User: The target is bacterial small ribosomal subunit protein uS17.

Target sequence: MATERGNRKEYSGTVVRARTAKTVVVEIRAMVQHARYHKFVRTRRRLVAHDEKGACHTGDRVRIVESRPLSRTKRWRVVQVLAQAVGETGNQ

Starting minibinder sequence: GGHGEYEVEYEVESIEELRDFVNLYREAVEKIERAGSADSDQNYELYLFAFKVLRKHLEKLENQ

Co-folded model of the target and the binder:
Amino acid sequence: MATERGNRKEYSGTVVRARTAKTVVVEIRAMVQHARYHKFVRTRRRLVAHDEKGACHTGDRVRIVESRPLSRTKRWRVVQVLAQAVGETGNQ
Amino acid sequence: GGHGEYEVEYEVESIEELRDFVNLYREAVEKIERAGSADSDQNYELYLFAFKVLRKHLEKLENQ
């Protein structure tokens, strides 16, 4: 029985930068289109996540899970790299 | 801590358009809440944030 595993949040997002060797910033985006007006409201959220393996690169798609605070700002951890950044990096 | 940074980007040309977006986001948030999915739905906090921003904009215009 694992009570600490209740309704823990789990997200998919894109790594936008590394802050340290084991800390990354992950961006989550949502966009809603109103069909009548053909307009969008775009919302993004940037979260600080622990990358224990140090395997994430800018542009990677990752799955993160909410965890007990590892520091004042780091309440997420990377659990999976879903897709690596594609192609050549121009100015990254 | 751990609250992330949020940004919302949108364009509206009338109070009616803005009100419609406020209602759209209110409905989206309430649907997730009624389903009990607020802890698991990736979009929940993004929709909630967008709703609050849009609502505040509408309130400013309606109070002029």

Reply: Every structure and effect described here comes from computational prediction, not measurement.

User: How does E16K/Y25W alter the binder's interaction with the target?

Reply: The predicted interaction is greatly diminished, so the starting design remains the reference. In the binder's first helix, E16 only grazes target Y37, while Y25 rests against target V32 and V41 and hydrogen-bonds to the V41 backbone. The variant has no reliable pose. Tryptophan may crowd that site, or lysine may be repelled by the basic target, but the two effects cannot be separated.

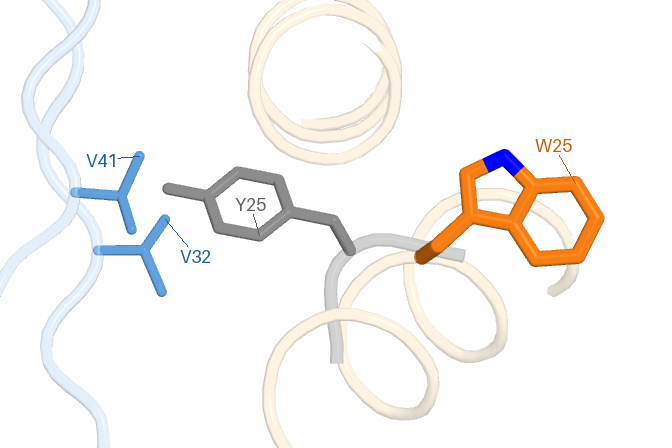
Y25W is overlaid on the reference pose, with the old side chain gray, the new one orange, and target V32 and V41 blue. In every panel, a dashed line is a polar contact in that particular model; the discussion ignores those that don't recur across predictions.

User: If the reference acquires E17P/Y25L, which way does binding move?

Reply: Steeply downward, the prediction says. Binder E17 lies against target Y37 and K39 and forms a salt bridge with the lysine. Proline removes that charge and may distort the first helix, while leucine lacks the ring and hydroxyl of Y25. Either could explain why the variant cannot be placed with confidence.

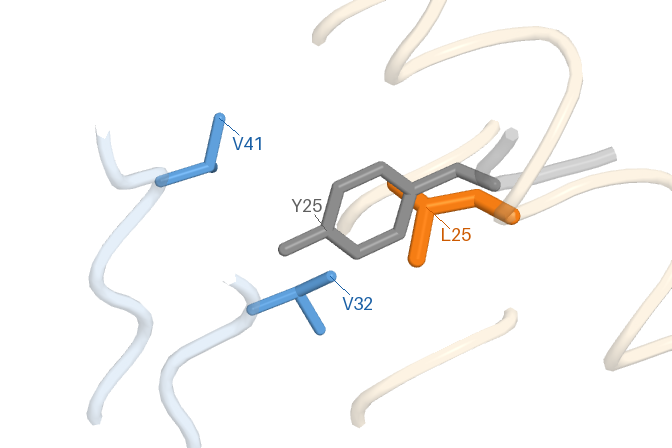
Y25L is overlaid on the reference pose beside target V32 and V41.

User: Does F21W do anything to binding at all?

Reply: Yes, it weakens predicted binding severely. Binder F21, in the first helix, nestles against target H34, K39 and V41. The larger ring may be hard to accommodate in this particular sequence, but without a dependable pose the contacts do not establish a cause.

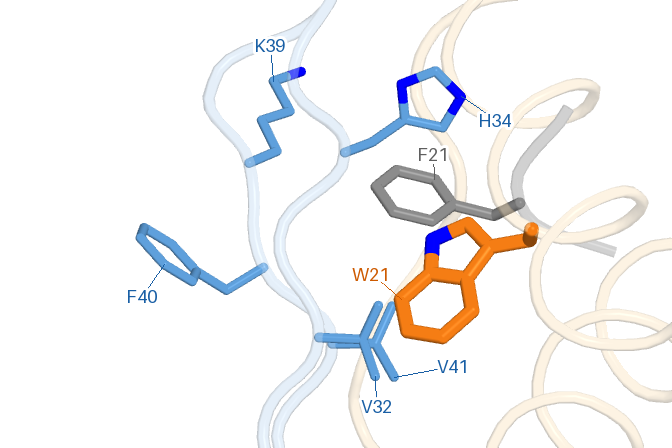
F21W is overlaid on the reference pose among target V32, H34, K39, F40 and V41.

User: Give me a call on E16L/E45Y: keep, cut or indifferent?

Reply: Cut; modelled binding is far worse. E45, in the binder's second helix, forms salt bridges with target K9 and R45, whereas E16 is peripheral. The new contacts are uncertain. Losing two acids might reduce attraction to this basic surface, though neither substitution can be singled out.

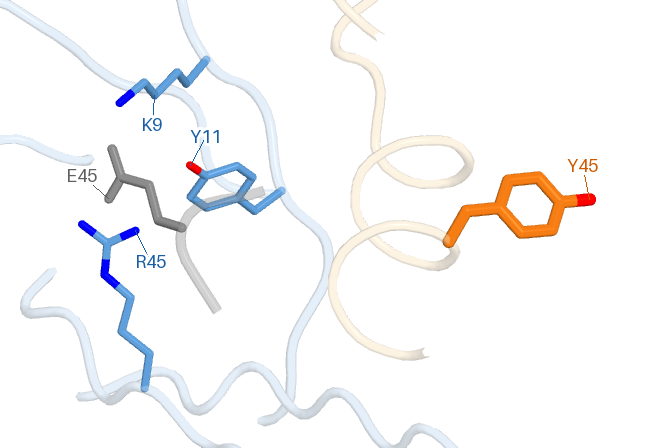
E45Y is overlaid on the reference pose near target K9, Y11 and R45.

User: Is E17D likely to hurt the interaction?

Reply: Yes, it is predicted to hurt badly, leaving no trustworthy pose. Aspartate keeps the charge but is one carbon shorter. That suggests binder E17 needs its full reach to pair with target K39 while lying against Y37.

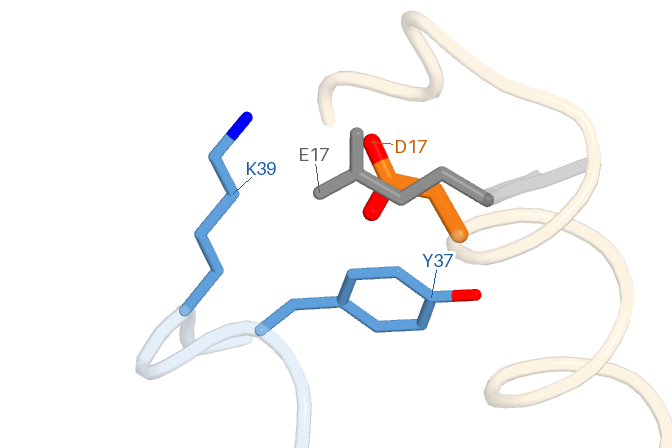
E17D is overlaid on the reference pose beside target Y37 and K39.

User: Could E5Y cost the binder some of its grip?

Reply: Yes, the predicted grip loosens greatly. E5, in the binder's strand, shares a backbone hydrogen bond with target R46, and the variant's placement is unresolved. Tyrosine could make the same bond, so that contact does not explain the loss; the missing negative charge might.

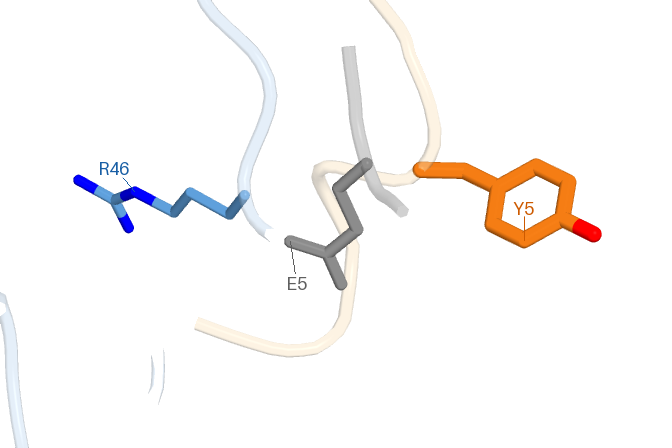
E5Y is overlaid on the reference pose next to target R46.

User: How does G1Y/E45W alter the interaction?

Reply: The computed interaction is diminished. Binder G1, at the chain's tip, just brushes target R75, and tryptophan cannot reproduce the salt bridges from binder E45 to target K9 and R45. Added bulk at either site may matter, but neither ring is placed reliably.

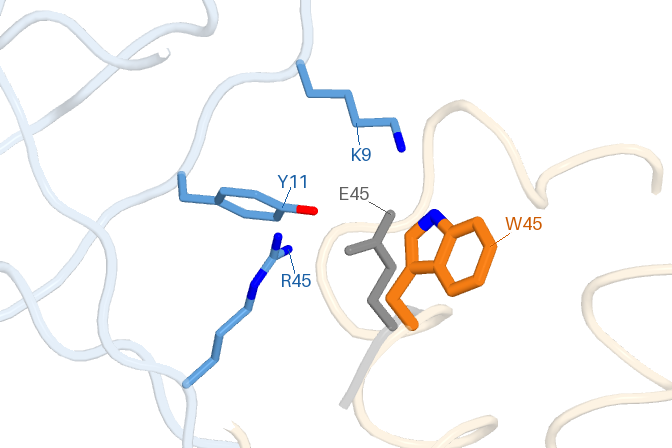
E45W is shown with target K9, Y11 and R45.

User: Suppose the reference takes on Y6E. Where does binding go?

Reply: Far downward, according to the prediction. Y6, in the binder's strand, lies against target R45 and hydrogen-bonds to it. Glutamate could in principle pair with arginine, yet no convincing pose emerges, suggesting that the ring's broad surface matters more here than charge.

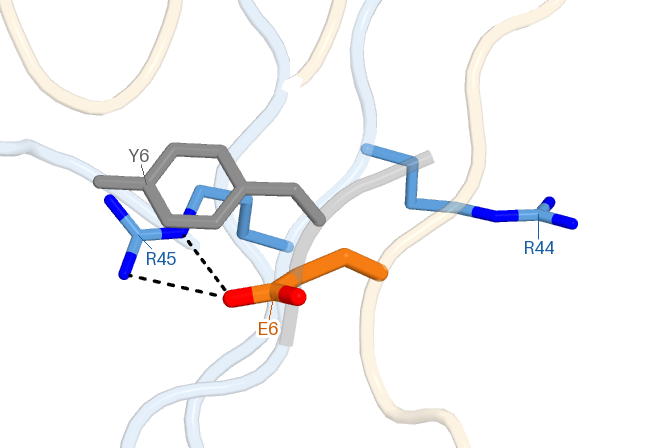
Y6E is shown with target R44 and R45.

User: Does V8D have any effect on binding?

Reply: Yes, it sharply weakens modelled binding. Binder V8 makes only light contact with target V41, R42 and T43, and the aspartate's contacts cannot be trusted. Valine favors strand structure and aspartate does not, so the substitution may unsettle the binder's strand or put a charge somewhere too sheltered.

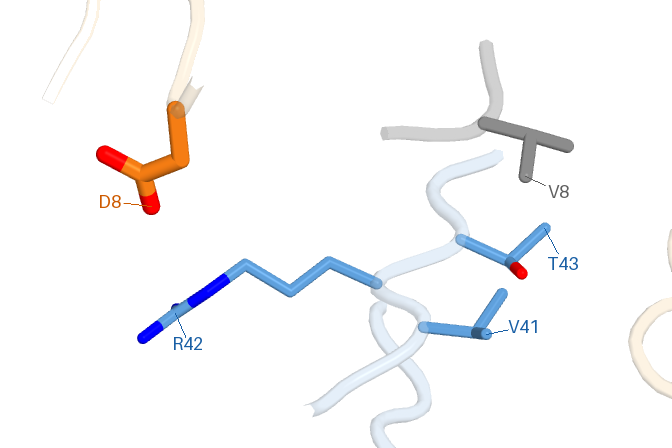
V8D is overlaid on the reference pose alongside target V41, R42 and T43.

User: Keep, cut or indifferent on V8H/E13W?

Reply: Cut; predicted binding falls a long way, with no clear binding mode. The variant replaces the same strand valine and removes the salt bridge between binder loop residue E13 and target K39. Either change could be responsible.

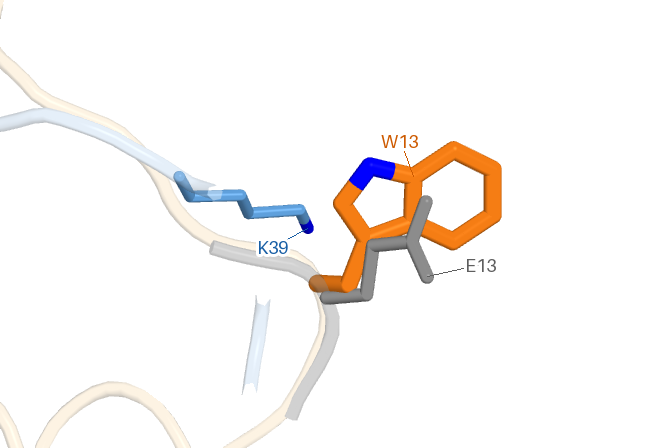
E13W is overlaid on the reference pose near target K39.

User: Would E7D be likely to harm the interaction?

Reply: No, the predicted interaction stays about the same. Like E7, D7 in the binder's strand rests against target R44, forms a salt bridge with it and hydrogen-bonds backbone to backbone. The strand pairing probably holds the charges close enough for a shorter acid. With no gain, the starting design remains the reference.

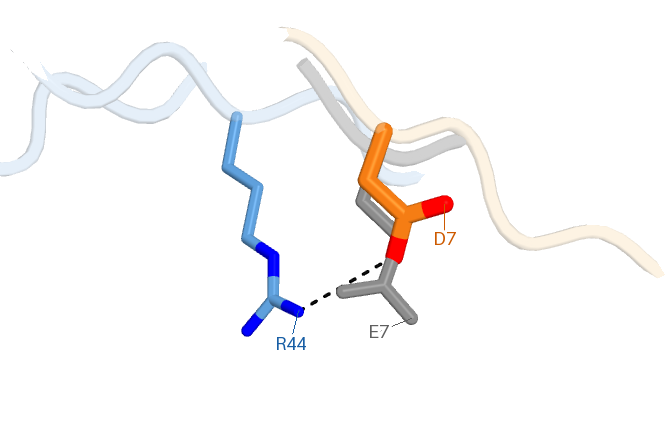
E7D is shown with target R44.

User: Could Y25F loosen the binder's grip?

Reply: Yes, the modelled grip is much looser, and the pose becomes uncertain. Phenylalanine keeps the ring that meets target V32 and V41 but lacks the hydroxyl. The hydrogen bond to the V41 backbone therefore seems important in this reference.

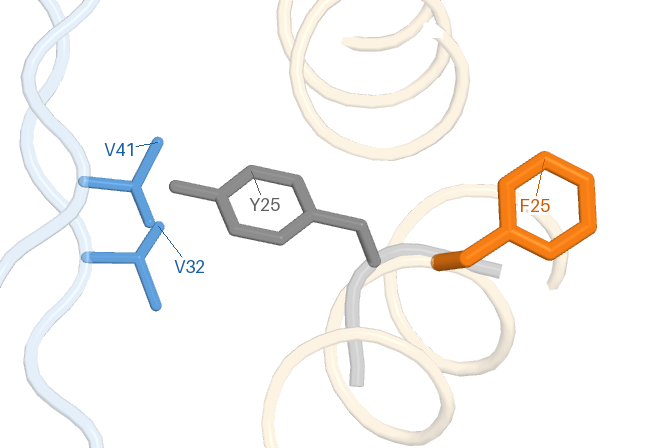
Y25F is overlaid on the reference pose beside target V32 and V41.

User: How does E45Q/L54F change the interaction?

Reply: It is diminished in the prediction. Both positions lie in the binder's second helix. Glutamine removes the charge that pairs with target K9 and R45, while phenylalanine adds bulk where L54 meets target V41. No reliable pose shows which matters more.

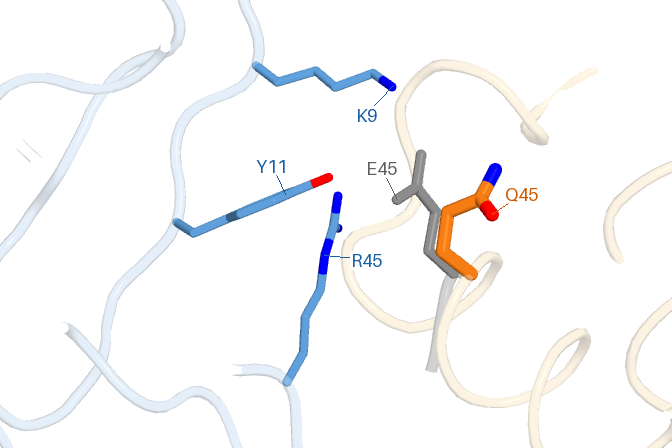
E45Q is shown with target K9, Y11 and R45.

User: If the reference acquires G1D/E45P, which direction does binding take?

Reply: Upward, by the prediction, and this variant becomes the reference. Binder D1 only skims target R75, as glycine does. P45 gives up the salt bridges to target K9 and R45 and lightly touches Y11 and R45, while binder E13 gains close contact with target K39.

Those lost bridges are evidently dispensable here, so they may not explain the earlier setbacks at position 45. Proline might steady the local backbone, and aspartate restores the overall charge, but neither substitution can be credited alone.

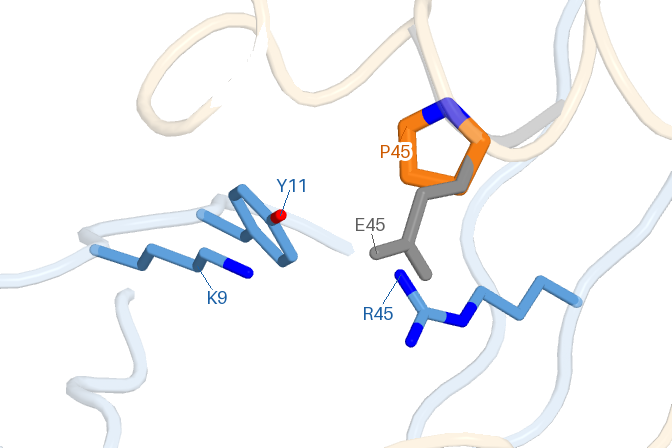
E45P is shown with target K9, Y11 and R45.

User: Does Y25F do anything to binding in this new reference?

Reply: Yes, it again weakens predicted binding drastically, with no dependable pose. Binder Y25 still hydrogen-bonds to the backbone of target V41 in the reference, and G1D/E45P apparently cannot make up for losing the hydroxyl.

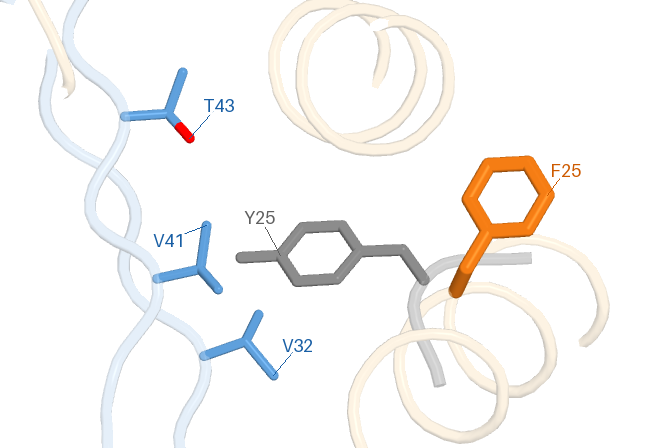
Y25F is overlaid on the reference pose near target V32, V41 and T43.

User: What is the call on Q42Y: keep, cut or indifferent?

Reply: Cut; computed binding is much worse. Q42, in a binder loop, fits against target Y11 and I28 and hydrogen-bonds to the backbone of target S12. Tyrosine's placement is uncertain, but its rigid ring probably cannot mimic that slim, flexible amide.

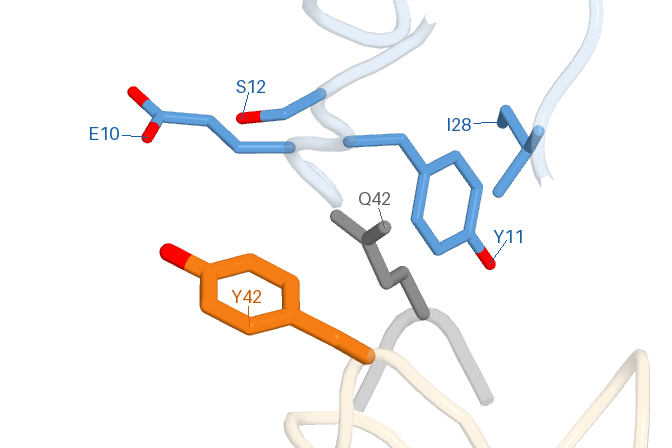
Q42Y is shown with target E10, Y11, S12 and I28.

User: Is F21W likely to hurt the interaction in the current reference?

Reply: No, it is predicted to help greatly, and it joins G1D/E45P in the reference. W21 keeps phenylalanine's contacts with target H34, K39 and V41 and extends to V32, Q33 and F40. Binder D20 picks up a salt bridge to target R36, a pairing also seen in the starting design. Meanwhile, binder E13 and L54 lose their packing against target K39 and V41, respectively, and binder Y25 loses its hydrogen bond to V41.

The broader ring contact plausibly outweighs those losses. Since the same substitution fares so poorly in the starting design, its benefit appears to depend on G1D/E45P, though the contacts do not reveal why.

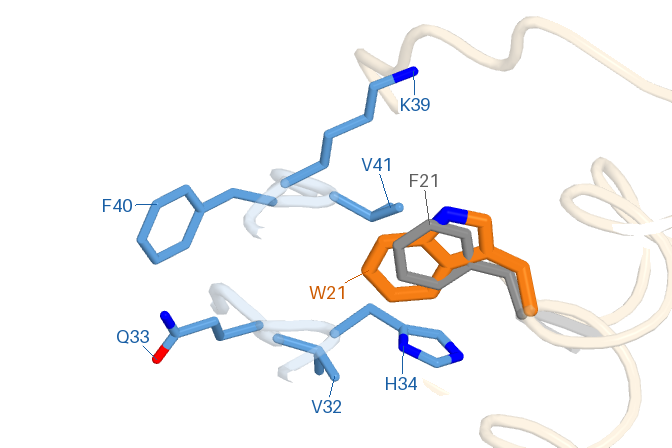
F21W is shown among target V32, Q33, H34, K39, F40 and V41.

User: Could D20Y cost the binder some grip?

Reply: Yes, the expected grip loosens severely. D20, in the binder's first helix, pairs with target R36 and both touches and hydrogen-bonds to target Y37. Tyrosine removes the charge and adds bulk, which probably disrupts this polar cluster, although its own contacts are unresolved.

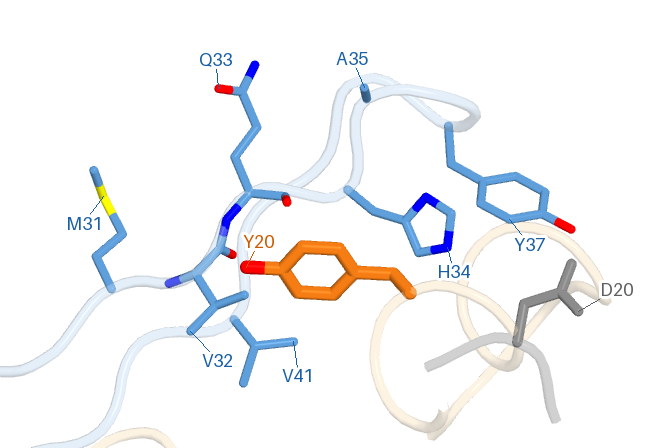
D20Y is overlaid on the reference pose near target residues including H34, A35 and Y37.

User: How does W21F/Y25L alter the interaction?

Reply: The predicted interaction is greatly diminished, with no credible pose. Both binder side chains shrink where the reference covers target V32 and V41. Undoing the favorable tryptophan probably contributes, while leucine's share cannot be isolated.

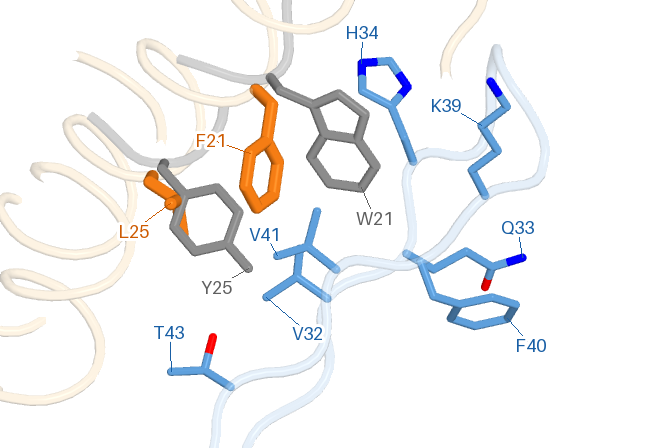
W21F/Y25L is overlaid on the reference pose among target V32, Q33, H34, K39, F40, V41 and T43.

User: Which design comes out best, and what does this target want from a binder?

Reply: The best carries G1D/F21W/E45P, with a confidently modelled interface and far better predicted binding than the start.

Its sequence: DGHGEYEVEYEVESIEELRDWVNLYREAVEKIERAGSADSDQNYPLYLFAFKVLRKHLEKLENQ

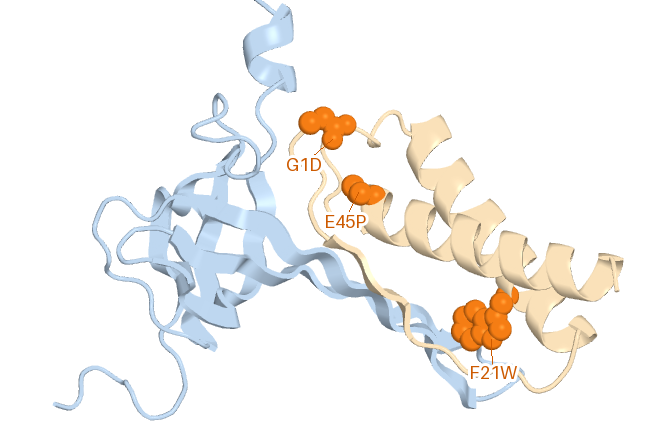
The whole final complex shows the target in pale blue and the binder in pale orange, with side chains that differ from the start as orange spheres.

The predictions favor a binder strand whose E5, E7 and E9 pair with the backbone of target R46, R44 and R42. Binder position 7 accepts either acid, while Y6 supplies a ring against target R45 and V8 probably supports the strand.

They also favor broad hydrophobic cover around target V32 and V41, supplied by binder W21 and Y25, though tryptophan helps only with G1D/E45P present. Every variant replacing Y25 fares badly, even if its hydrogen bond is absent from the final model. Binder L24, L46 and Y47 extend the packing but are untested.

Around that patch, the favored side chains are acidic: binder E13 and a full-length E17 for target K39, and binder E16 and D20 for target R36. Binder position 42 favors glutamine over tyrosine, while position 45 can trade its salt bridges for proline, at least alongside D1. The predictions argue against putting bulky aromatics at binder positions 5, 20 and 42, placing acids at 6 and 8, shortening E17 or removing the hydroxyl of Y25.